Mutations in a nanobody modelled against class IV adenylate cyclase

Target, class IV adenylate cyclase: MFNKHNIEIKAKVDNPDFIRKILRELSAEFRGIDHQIDTYFKARQGRLKIREGNIENYLIYYERENKKTPKKSDLILCEINNNLKNTFHKAFNIMCVVRKKREIYFIDNIKFHIDNVAKLGSFVEIEAMFTTPNNIDAYKQVEKFMKLFNIKNDSIIKCSYSDMLTNEISNSYHLRILRIVDKLKNSFGTAYNQYKHFSSFFLSK

Starting nanobody, numbered sequentially rather than by an antibody scheme: EVQLVESGGGVVQPGGSLRLSCVASRILDDDDIMAWYRQTPGNQRDWLATILSPNSKRYADSVKGRFTVSRDNAKNTVYLQMNSLRPEDTALYYCRDLLNDYWGQGTLVTVSS

Predicted starting complex, target first:
């Protein structure tokens, strides 16, 4: 049975100070900076991770829609101890590790994250918590803060940070291949220039 | 094209009360986020209070317990009720439509004996 529900949105942010200023102007409750290591494990469905942070420490299972509009997320949060953590690390293969610095703010039932995610950059998340089945206000709350933060549609992220990191590793591999090809072209270019000079010398006779 | 017009400012003695009004040129509803600020000469505008929704109001620490923000959608008006006024509350008071980033012209409040 799920024990937490929210409507949420995630967006890439170029200027997190703009959002910090708005949160300060609204007297949002700052809960701190959480240095989180999220370790993702393969699951039959949904997503399964262990979060190790200085504020949050949970085993997290969640199901979330993949869309660019405010979206529902249903979660099961379990507190962890070292034995549970060690059991998962020994028993299961790790899919991905996400490291981030997360600022956490609250206004009433709305949780805000300003994230600096290793290798990915800066993001904002808006999470409006609700009690089932009534979620109409939560959608409206997320939409209002999206407008207030000036979140543009092309900055909205529909996938997880783990999905983004997987894509970044694949792109880095392709870039290394392209660099090797460029080095080979330069080596052939140098040899060709020497050949051209040598050939011109013999032909001038 | 939205206009916000503040009124209700004036001269009042310390300990007194004033109610400021902000009339919008457009229809206001419960989804609008409206706020009050004040400004003293040579300083930036200071945030005072925001009405986020019928059940969500936020206040700066300097005015909490003394000031109350409210809204009458039938009159397209946002109010700031100011009680227990102090000389340091003397300022030009502004209404702001946060979602559309419109400001009013301001109304002057002077608290002095």
């Amino acid at each position: 049975m799920f024990n937490k529900h929210n409507i949420e949105i995630k967006a890439k942010v170029d200027n997190p100070d703009f959002i910090r200023k708005i949160l300060r102007e609204l007297s949002a409750e700052f809960r701190g900076i959480d240095h989180q290591i999220d370790t993702y494990f393969k699951a039959r469905q949904g997503r399964l991770k262990i979060r190790e942070g200085n504020i949050e420490n949970y085993l997290i299972y969640y199901e979330r829609e993949n869309k660019k509009t405010p979206k529902k997320s249903d979660l099961i949060l379990c507190e962890i101890n070292n034995n549970l953590k060690n059991t998962f690390h020994k028993a299961f293969n790790i899919m991905c590790v996400v490291r981030k610095k997360r600022e956490i703010y609250f206004i009433d039932n709305i949780k805000f994250h300003i994230d600096n995610v290793a290798k990915l950059g800066s993001f904002v998340e808006i999470e409006a918590m609700f009690t089932t089945p009534n979620n109409i206000d939560a959608y409206k709350q997320v939409e209002k803060f999206m407008k207030l933060f000036n979140i543009k549609n092309d900055s909205i992220i529909k996938c997880s940070y783990s999905d983004m990191l997987t894509n970044e590793i694949s792109n880095s591999y392709h870039l290394r291949i392209l660099r090797i090809v460029d080095k080979l072209k330069n080596s052939f270019g140098t040899a060709y220039n020497q050949y051209k000079h040598f050939s011109s010398f013999f032909l001038s006779k | 094209e939205v206009q916000l017009v503040e009124s209700g400012g004036g001269v009042v003695q310390p300990g007194g009360s004033l109610r400021l009004s902000c009339v919008a040129s457009r229809i206001l509803d419960d989804d609008d986020i409206m706020a009050w600020y004040r400004q003293t000469p040579g300083n930036q505008r200071d945030w005072l209070a925001t009405i986020l929704s019928p059940n969500s109001k936020r206040y700066a620490d300097s005015v909490k317990g003394r000031f109350t923000v409210s809204r009458d959608n039938a009159k397209n008006t946002v109010y700031l009720q100011m009680n227990s006024l102090r000389p340091e509350d003397t300022a030009l008071y502004y209404c702001r439509d946060l979602l559309n980033d419109y400001w009013g012209q301001g109304t002057l409040v002077t608290v002095s004996s």

All structures and binding changes described here are computed predictions, not laboratory measurements.

The first step combines Ser56Arg in the binder's CDR2 with Leu98Pro in CDR3. In predicted binding, the pair is a step backward from the starting design, the initial baseline. Ser56 donates a hydrogen bond to target Asp108, and Leu98 rests against target Leu148. The variant cannot be placed reliably on the target, so its contacts are unknown. Arginine may be too long for the serine's site, or proline may distort CDR3.

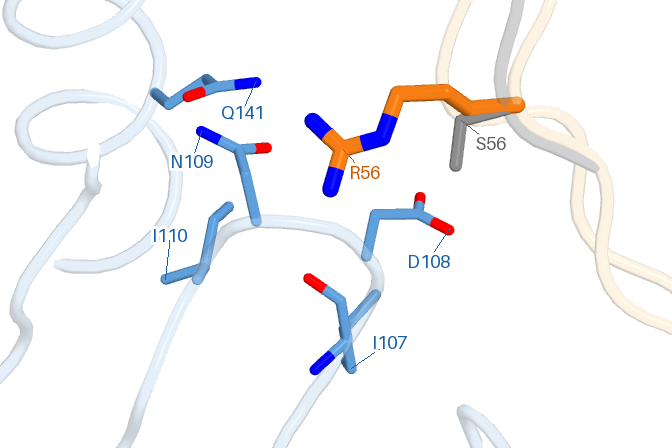
Ser56Arg overlaid on the baseline pose near target Ile107 and Asp108, with the old side chain gray, the new one orange and target residues blue. Each close-up shows one of several predicted models, with close polar atoms joined by dashes; the description keeps to bonds found in a majority of the models.

With Asp31Pro in CDR1 and Thr50Ile in CDR2, the binder is predicted to bind less tightly. Asp31 only grazes target Lys140 and Lys144, while Thr50 lies against target Leu26. No dependable pose emerges. Removing an acid near two lysines could cost some attraction, and isoleucine could crowd Leu26.

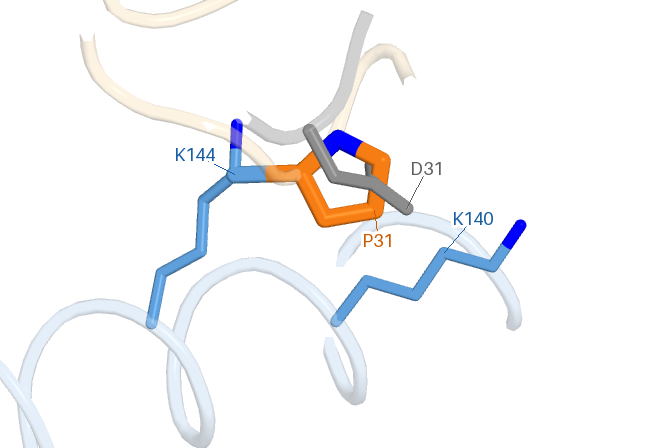
Asp31Pro near target Lys140 and Lys144.

Judged against the baseline, Asp32Ser in CDR1 with Asn100Asp in CDR3 confers diminished predicted binding. Asp32 has no lasting target contact, whereas Asn100 forms a hydrogen bond to target Lys147. Aspartate could in principle pair with that lysine, but the variant's position is uncertain, and the contacts do not explain the loss.

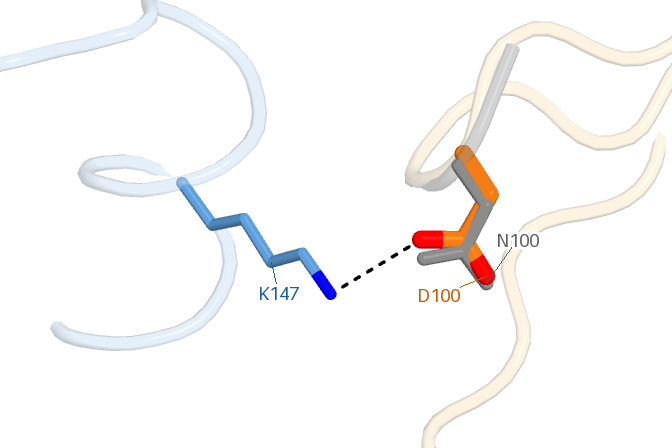
Asn100Asp near target Lys147.

With Asp32Ser and Leu98Gln, the modelled association improves greatly. Position 32 still makes no steady contact. Gln98 trades leucine's packing against target Leu148 for light contact with Glu25, Leu26 and Leu148. Elsewhere, the backbone of binder Asp30 gains a hydrogen bond to target Lys144, and binder Arg58 gains one to the backbone of target Leu26. The nanobody may therefore be seated better overall, although neither mutation can be credited alone. Both enter the baseline.

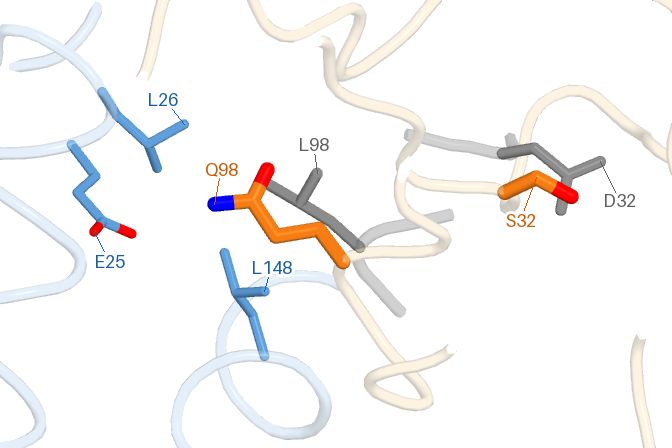
Leu98Gln and Asp32Ser, with target Glu25, Leu26 and Leu148.

For Ser56Glu with Arg58Glu, both in CDR2, predicted binding goes down sharply. In the baseline, Arg58 hydrogen-bonds to the backbone of target Leu26 and Ser27, lies against Leu26 and Ile107, and forms a salt bridge with Asp108, which is also Ser56's partner. The variant has no well-defined pose. Two glutamates would plausibly repel Asp108, and neither can replace arginine as a hydrogen-bond donor.

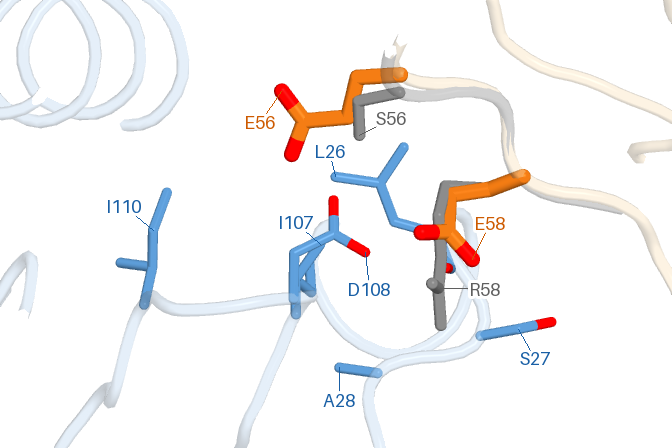
Arg58Glu and Ser56Glu overlaid on the baseline pose near target Leu26, Ser27, Ile107 and Asp108.

In terms of predicted binding, Asp101Asn in CDR3 is neither a gain nor a loss. Neither residue contacts the target consistently, which suggests that this charge matters little to the interface. The baseline keeps Asp101.

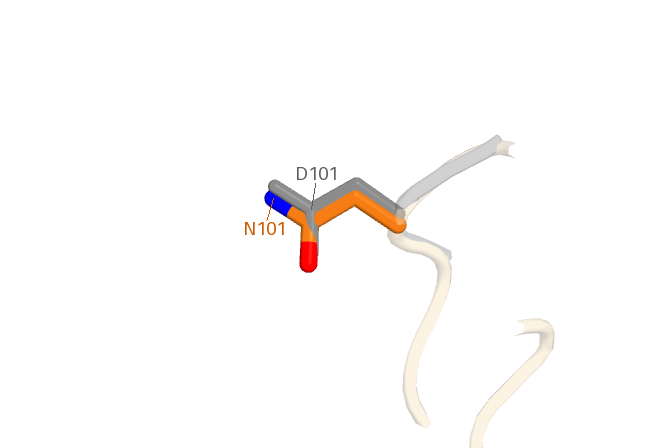
Asp101Asn, with no target residue close enough to be drawn.

With Ser53Gly and Arg58Leu in CDR2, the binder is expected to bind far less tightly. Ser53 only brushes target Lys144, so the many contacts of Arg58 are the likelier loss. Leucine retains nonpolar bulk but offers neither a charge for target Asp108 nor side-chain hydrogen bonds. Glycine may also loosen the loop, and the model finds no reliable placement.

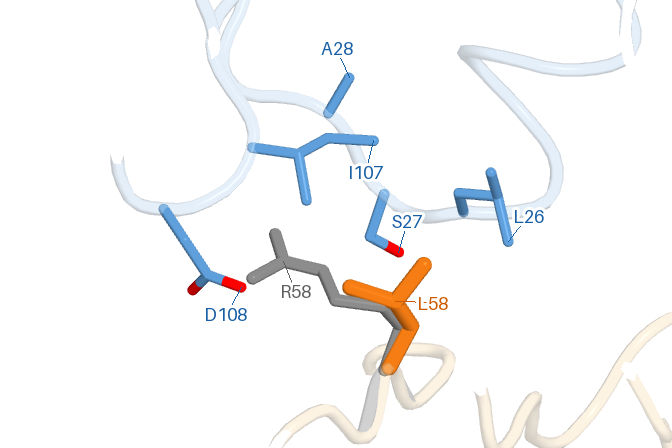
Arg58Leu overlaid on the baseline pose near target Leu26, Ser27, Ile107 and Asp108.

Judged against the baseline, Arg58Asn alone confers greatly diminished predicted binding. The pose again becomes uncertain, and here a single mutation is responsible. Asparagine can donate hydrogen bonds, but it is short and neutral. Together with the glutamate and leucine variants, this suggests that the site needs arginine's reach and charge to link the target's Leu26 and Ser27 backbone with Asp108.

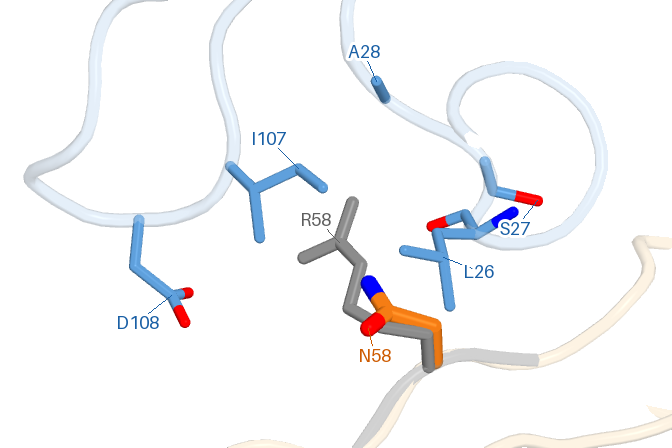
Arg58Asn overlaid on the baseline pose near target Leu26, Ser27, Ile107 and Asp108.

With Ser56His and Tyr59Trp in CDR2 and Leu99Phe in CDR3, the modelled association deteriorates severely. Before mutation, Ser56 bonds to target Asp108, the Tyr59 backbone bonds to Ser27, and Leu99 sits against Lys147 and Leu148 on a target helix. All three replacements are larger, so crowding is plausible, but without a trustworthy pose it cannot be located.

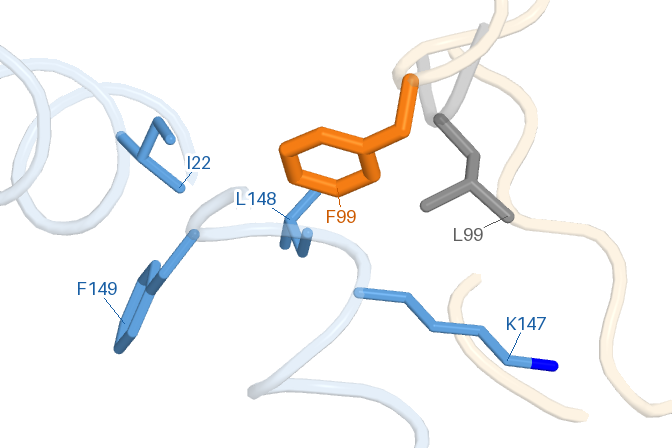
Leu99Phe overlaid on the baseline pose near target Lys147 and Leu148.

For Leu52Tyr with Ser53Thr in CDR2, predicted binding falls steeply. Leu52 nestles against target Leu26 and Phe145, while its backbone hydrogen-bonds to Lys144, a residue that Ser53 merely skims. The variant's contacts cannot be resolved. Tyrosine's larger, hydroxyl-tipped ring may fit this nonpolar site poorly, although a contribution from threonine is not excluded.

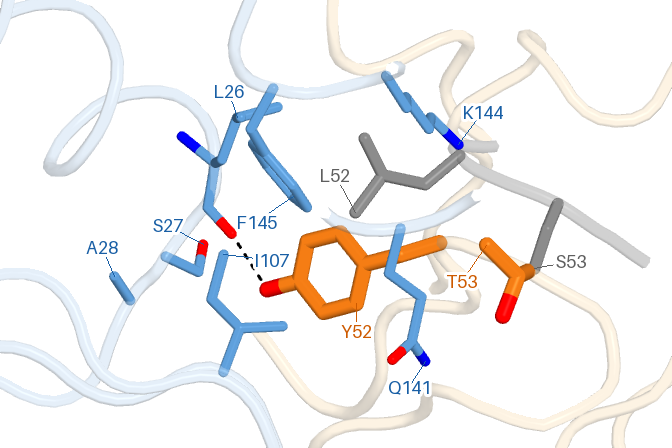
Leu52Tyr and Ser53Thr near target Leu26, Lys144 and Phe145.

In predicted binding, the combination of Asp31Asn, Leu52Ser and Leu99Asn is a large step backward. Asp31 makes only marginal contact with target Lys144, but the two leucines cover Leu26, Phe145, Lys147 and Leu148 between them. No convincing pose remains. Polar replacements in both CDR2 and CDR3 probably give up much of the hydrophobic packing.

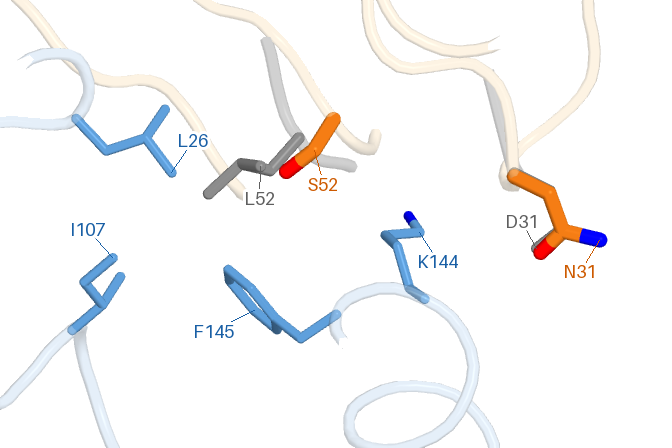
Leu52Ser and Asp31Asn overlaid on the baseline pose near target Leu26, Lys144 and Phe145.

With Ile33Val in CDR1, the binder is predicted to bind more tightly. Valine lies against target Lys144 just as isoleucine does, so the contacts do not account for the gain. Being one carbon smaller while still branched and nonpolar, it may fit more easily beside the lysine's aliphatic stem. Val33 joins the baseline.

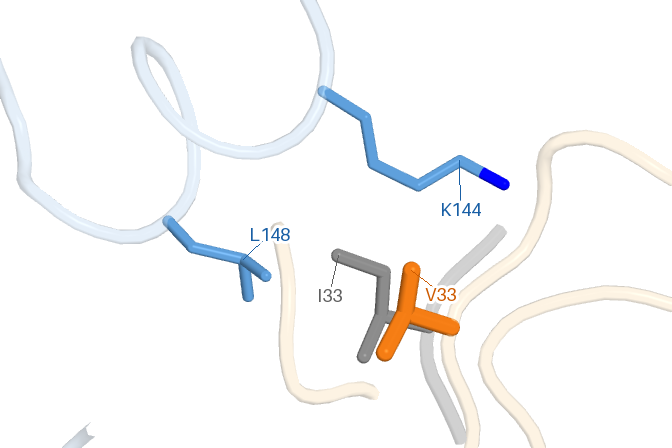
Ile33Val near target Lys144 and Leu148.

Judged against this baseline, Asp31Pro, Ser53Arg and Ser56Gln together confer much weaker predicted binding. Asp31 and Ser53 sit at the fringe of target Lys144, and Ser56 bonds to Asp108. The mutations remove an acid and add a base near the lysine, which may be electrostatically unfavorable, and glutamine may be too long to preserve serine's bond. With the pose undetermined, these remain conjectures.

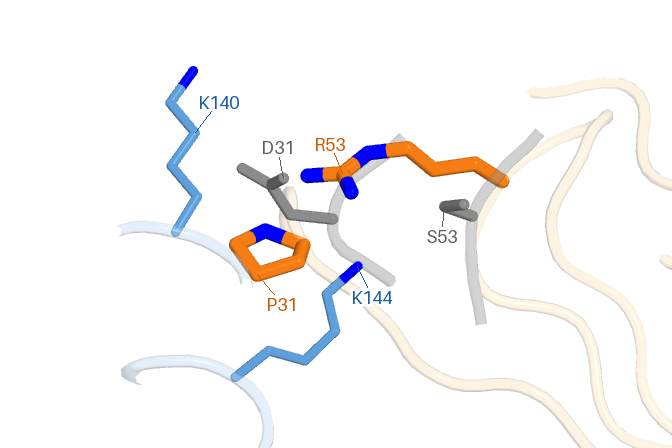
Asp31Pro and Ser53Arg overlaid on the baseline pose near target Lys140 and Lys144.

With Asp29Thr in CDR1, the modelled association holds. Position 29 has no persistent target contact before or after, consistent with a site that tolerates losing its charge. The baseline is unchanged.

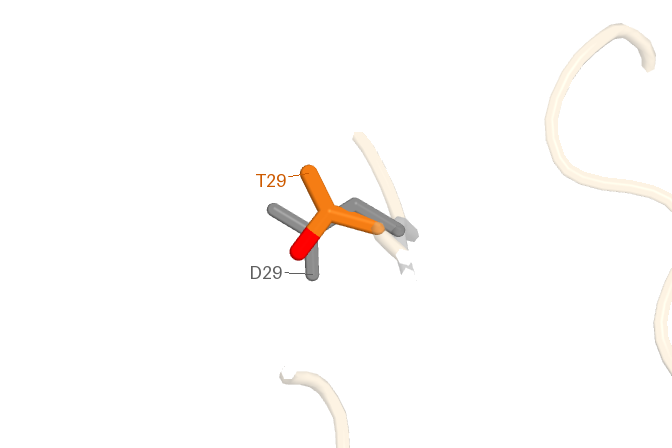
Asp29Thr, with no target residue near enough to be shown.

For Leu52Met with Leu99Lys, predicted binding drops substantially. Both leucines supply nonpolar contacts in the baseline, and the variant cannot be positioned with any certainty. Methionine is hydrophobic but may match target Leu26 and Phe145 less well than branched leucine. Lysine at 99 would bring a positive charge close to target Lys147, where repulsion is plausible.

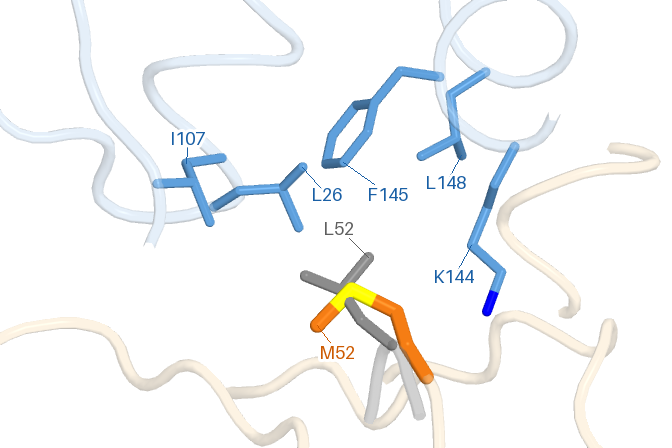
Leu52Met overlaid on the baseline pose near target Leu26, Lys144 and Phe145.

In predicted binding, the combination of Asp29Thr, Lys57Leu in CDR2 and Leu99Ile is an improvement over the baseline. Positions 29 and 57 have no steady target contact in either form. Ile99 keeps leucine's contacts with target Lys147 and Leu148, and binder Val33 now also reaches Leu148, suggesting closer packing along that helix. Asp29Thr alone made no clear difference, so the other two mutations are likelier contributors, but neither is isolated. All three are carried forward.

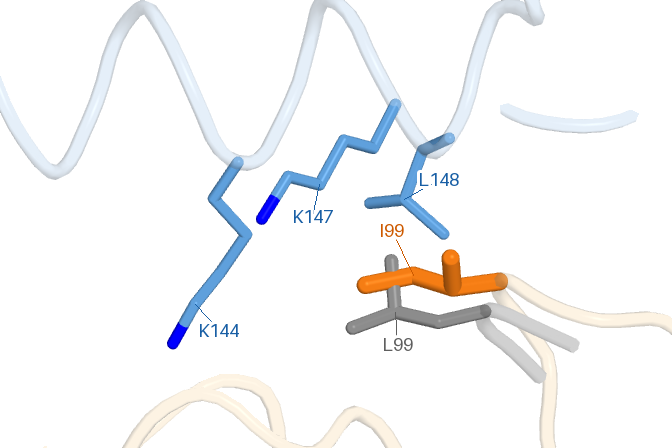
Leu99Ile near target Lys144, Lys147 and Leu148.

With Thr50Asp and the reversion Ile99Leu, the binder is expected to bind much less tightly. Thr50 contacts target Leu26, and Ile99 contacts Lys147 and Leu148; the variant has no credible pose. Because earlier baselines accommodate Leu99, suspicion falls mainly on Asp50, which would press a charge against a hydrophobic side chain.

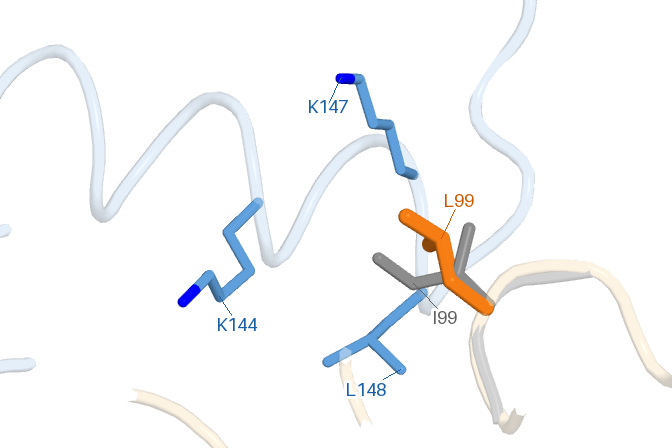
Ile99Leu overlaid on the baseline pose near target Lys144, Lys147 and Leu148.

Judged against the baseline, Thr50Ser, Leu52Gln and Tyr59Leu in CDR2 confer markedly diminished predicted binding. Thr50 and Leu52 both touch target Leu26, Leu52 also meets Phe145, and the Tyr59 backbone bonds to Ser27. The new contacts cannot be established. Losing threonine's methyl group and making position 52 polar probably weakens the packing around Leu26, while leucine at 59 could in principle keep the backbone bond.

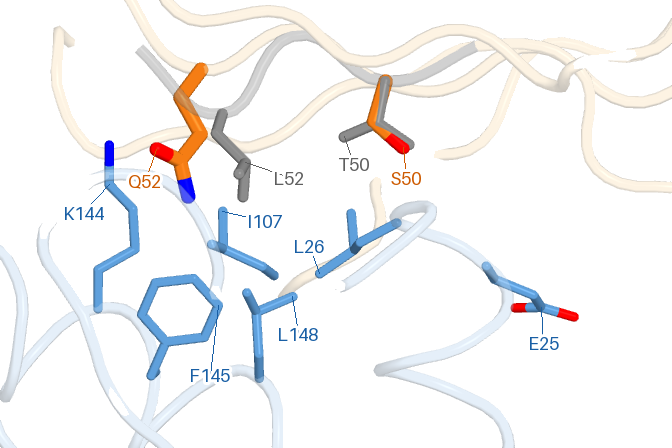
Leu52Gln and Thr50Ser overlaid on the baseline pose near target Glu25, Leu26 and Phe145.

The best design carries Asp29Thr, Asp32Ser, Ile33Val, Lys57Leu, Leu98Gln and Leu99Ile. It is predicted to bind far better than the starting nanobody, and its interface is modelled with confidence.

Final sequence: EVQLVESGGGVVQPGGSLRLSCVASRILTDDSVMAWYRQTPGNQRDWLATILSPNSLRYADSVKGRFTVSRDNAKNTVYLQMNSLRPEDTALYYCRDQINDYWGQGTLVTVSS

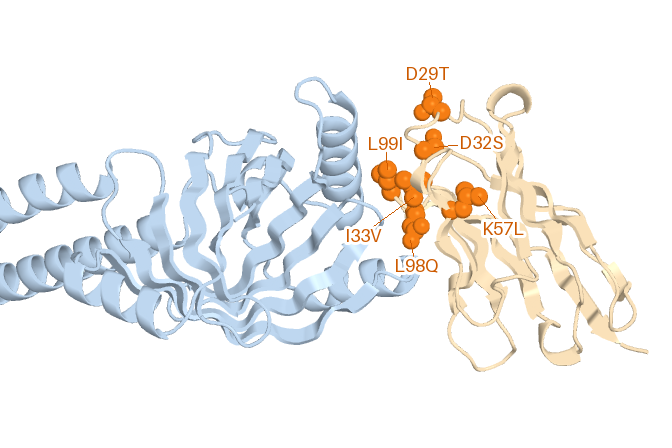
The final complex, with the target pale blue, the binder pale orange and side chains that differ from the start as orange spheres.

The predictions favor a binder that covers the target's helical residues Leu26, Phe145 and Leu148, and the stems of Lys144 and Lys147, with modestly sized side chains. Binder Thr50 and Leu52 serve the Leu26 side, while Val33, Gln98 and Ile99 meet at Leu148. Aliphatic residues are favored at 33, 52 and 99, whereas 98 accommodates polar glutamine.

Polar contacts surround this patch. The clearest preference is for binder Arg58, which links the backbone of target Leu26 and Ser27 to Asp108, with the small donor Ser56 alongside. Target Glu25 is held by binder framework residues Tyr37 and Trp47 and by a salt bridge from Arg96, although none of these was varied. The binder's backbone adds hydrogen bonds from Asp30 and Leu52 to target Lys144, and from Tyr59 to target Ser27.

The predictions disfavor replacing Arg58 and, on the weaker evidence of combined mutations, enlarging Ser56, changing Thr50 or Leu52, or placing aromatic, polar or charged residues at 99. Acids facing target Asp108 and bases facing its lysines also appear best avoided. Binder positions 29 and 101, which lack steady target contact, each tolerate a neutral replacement with little predicted effect.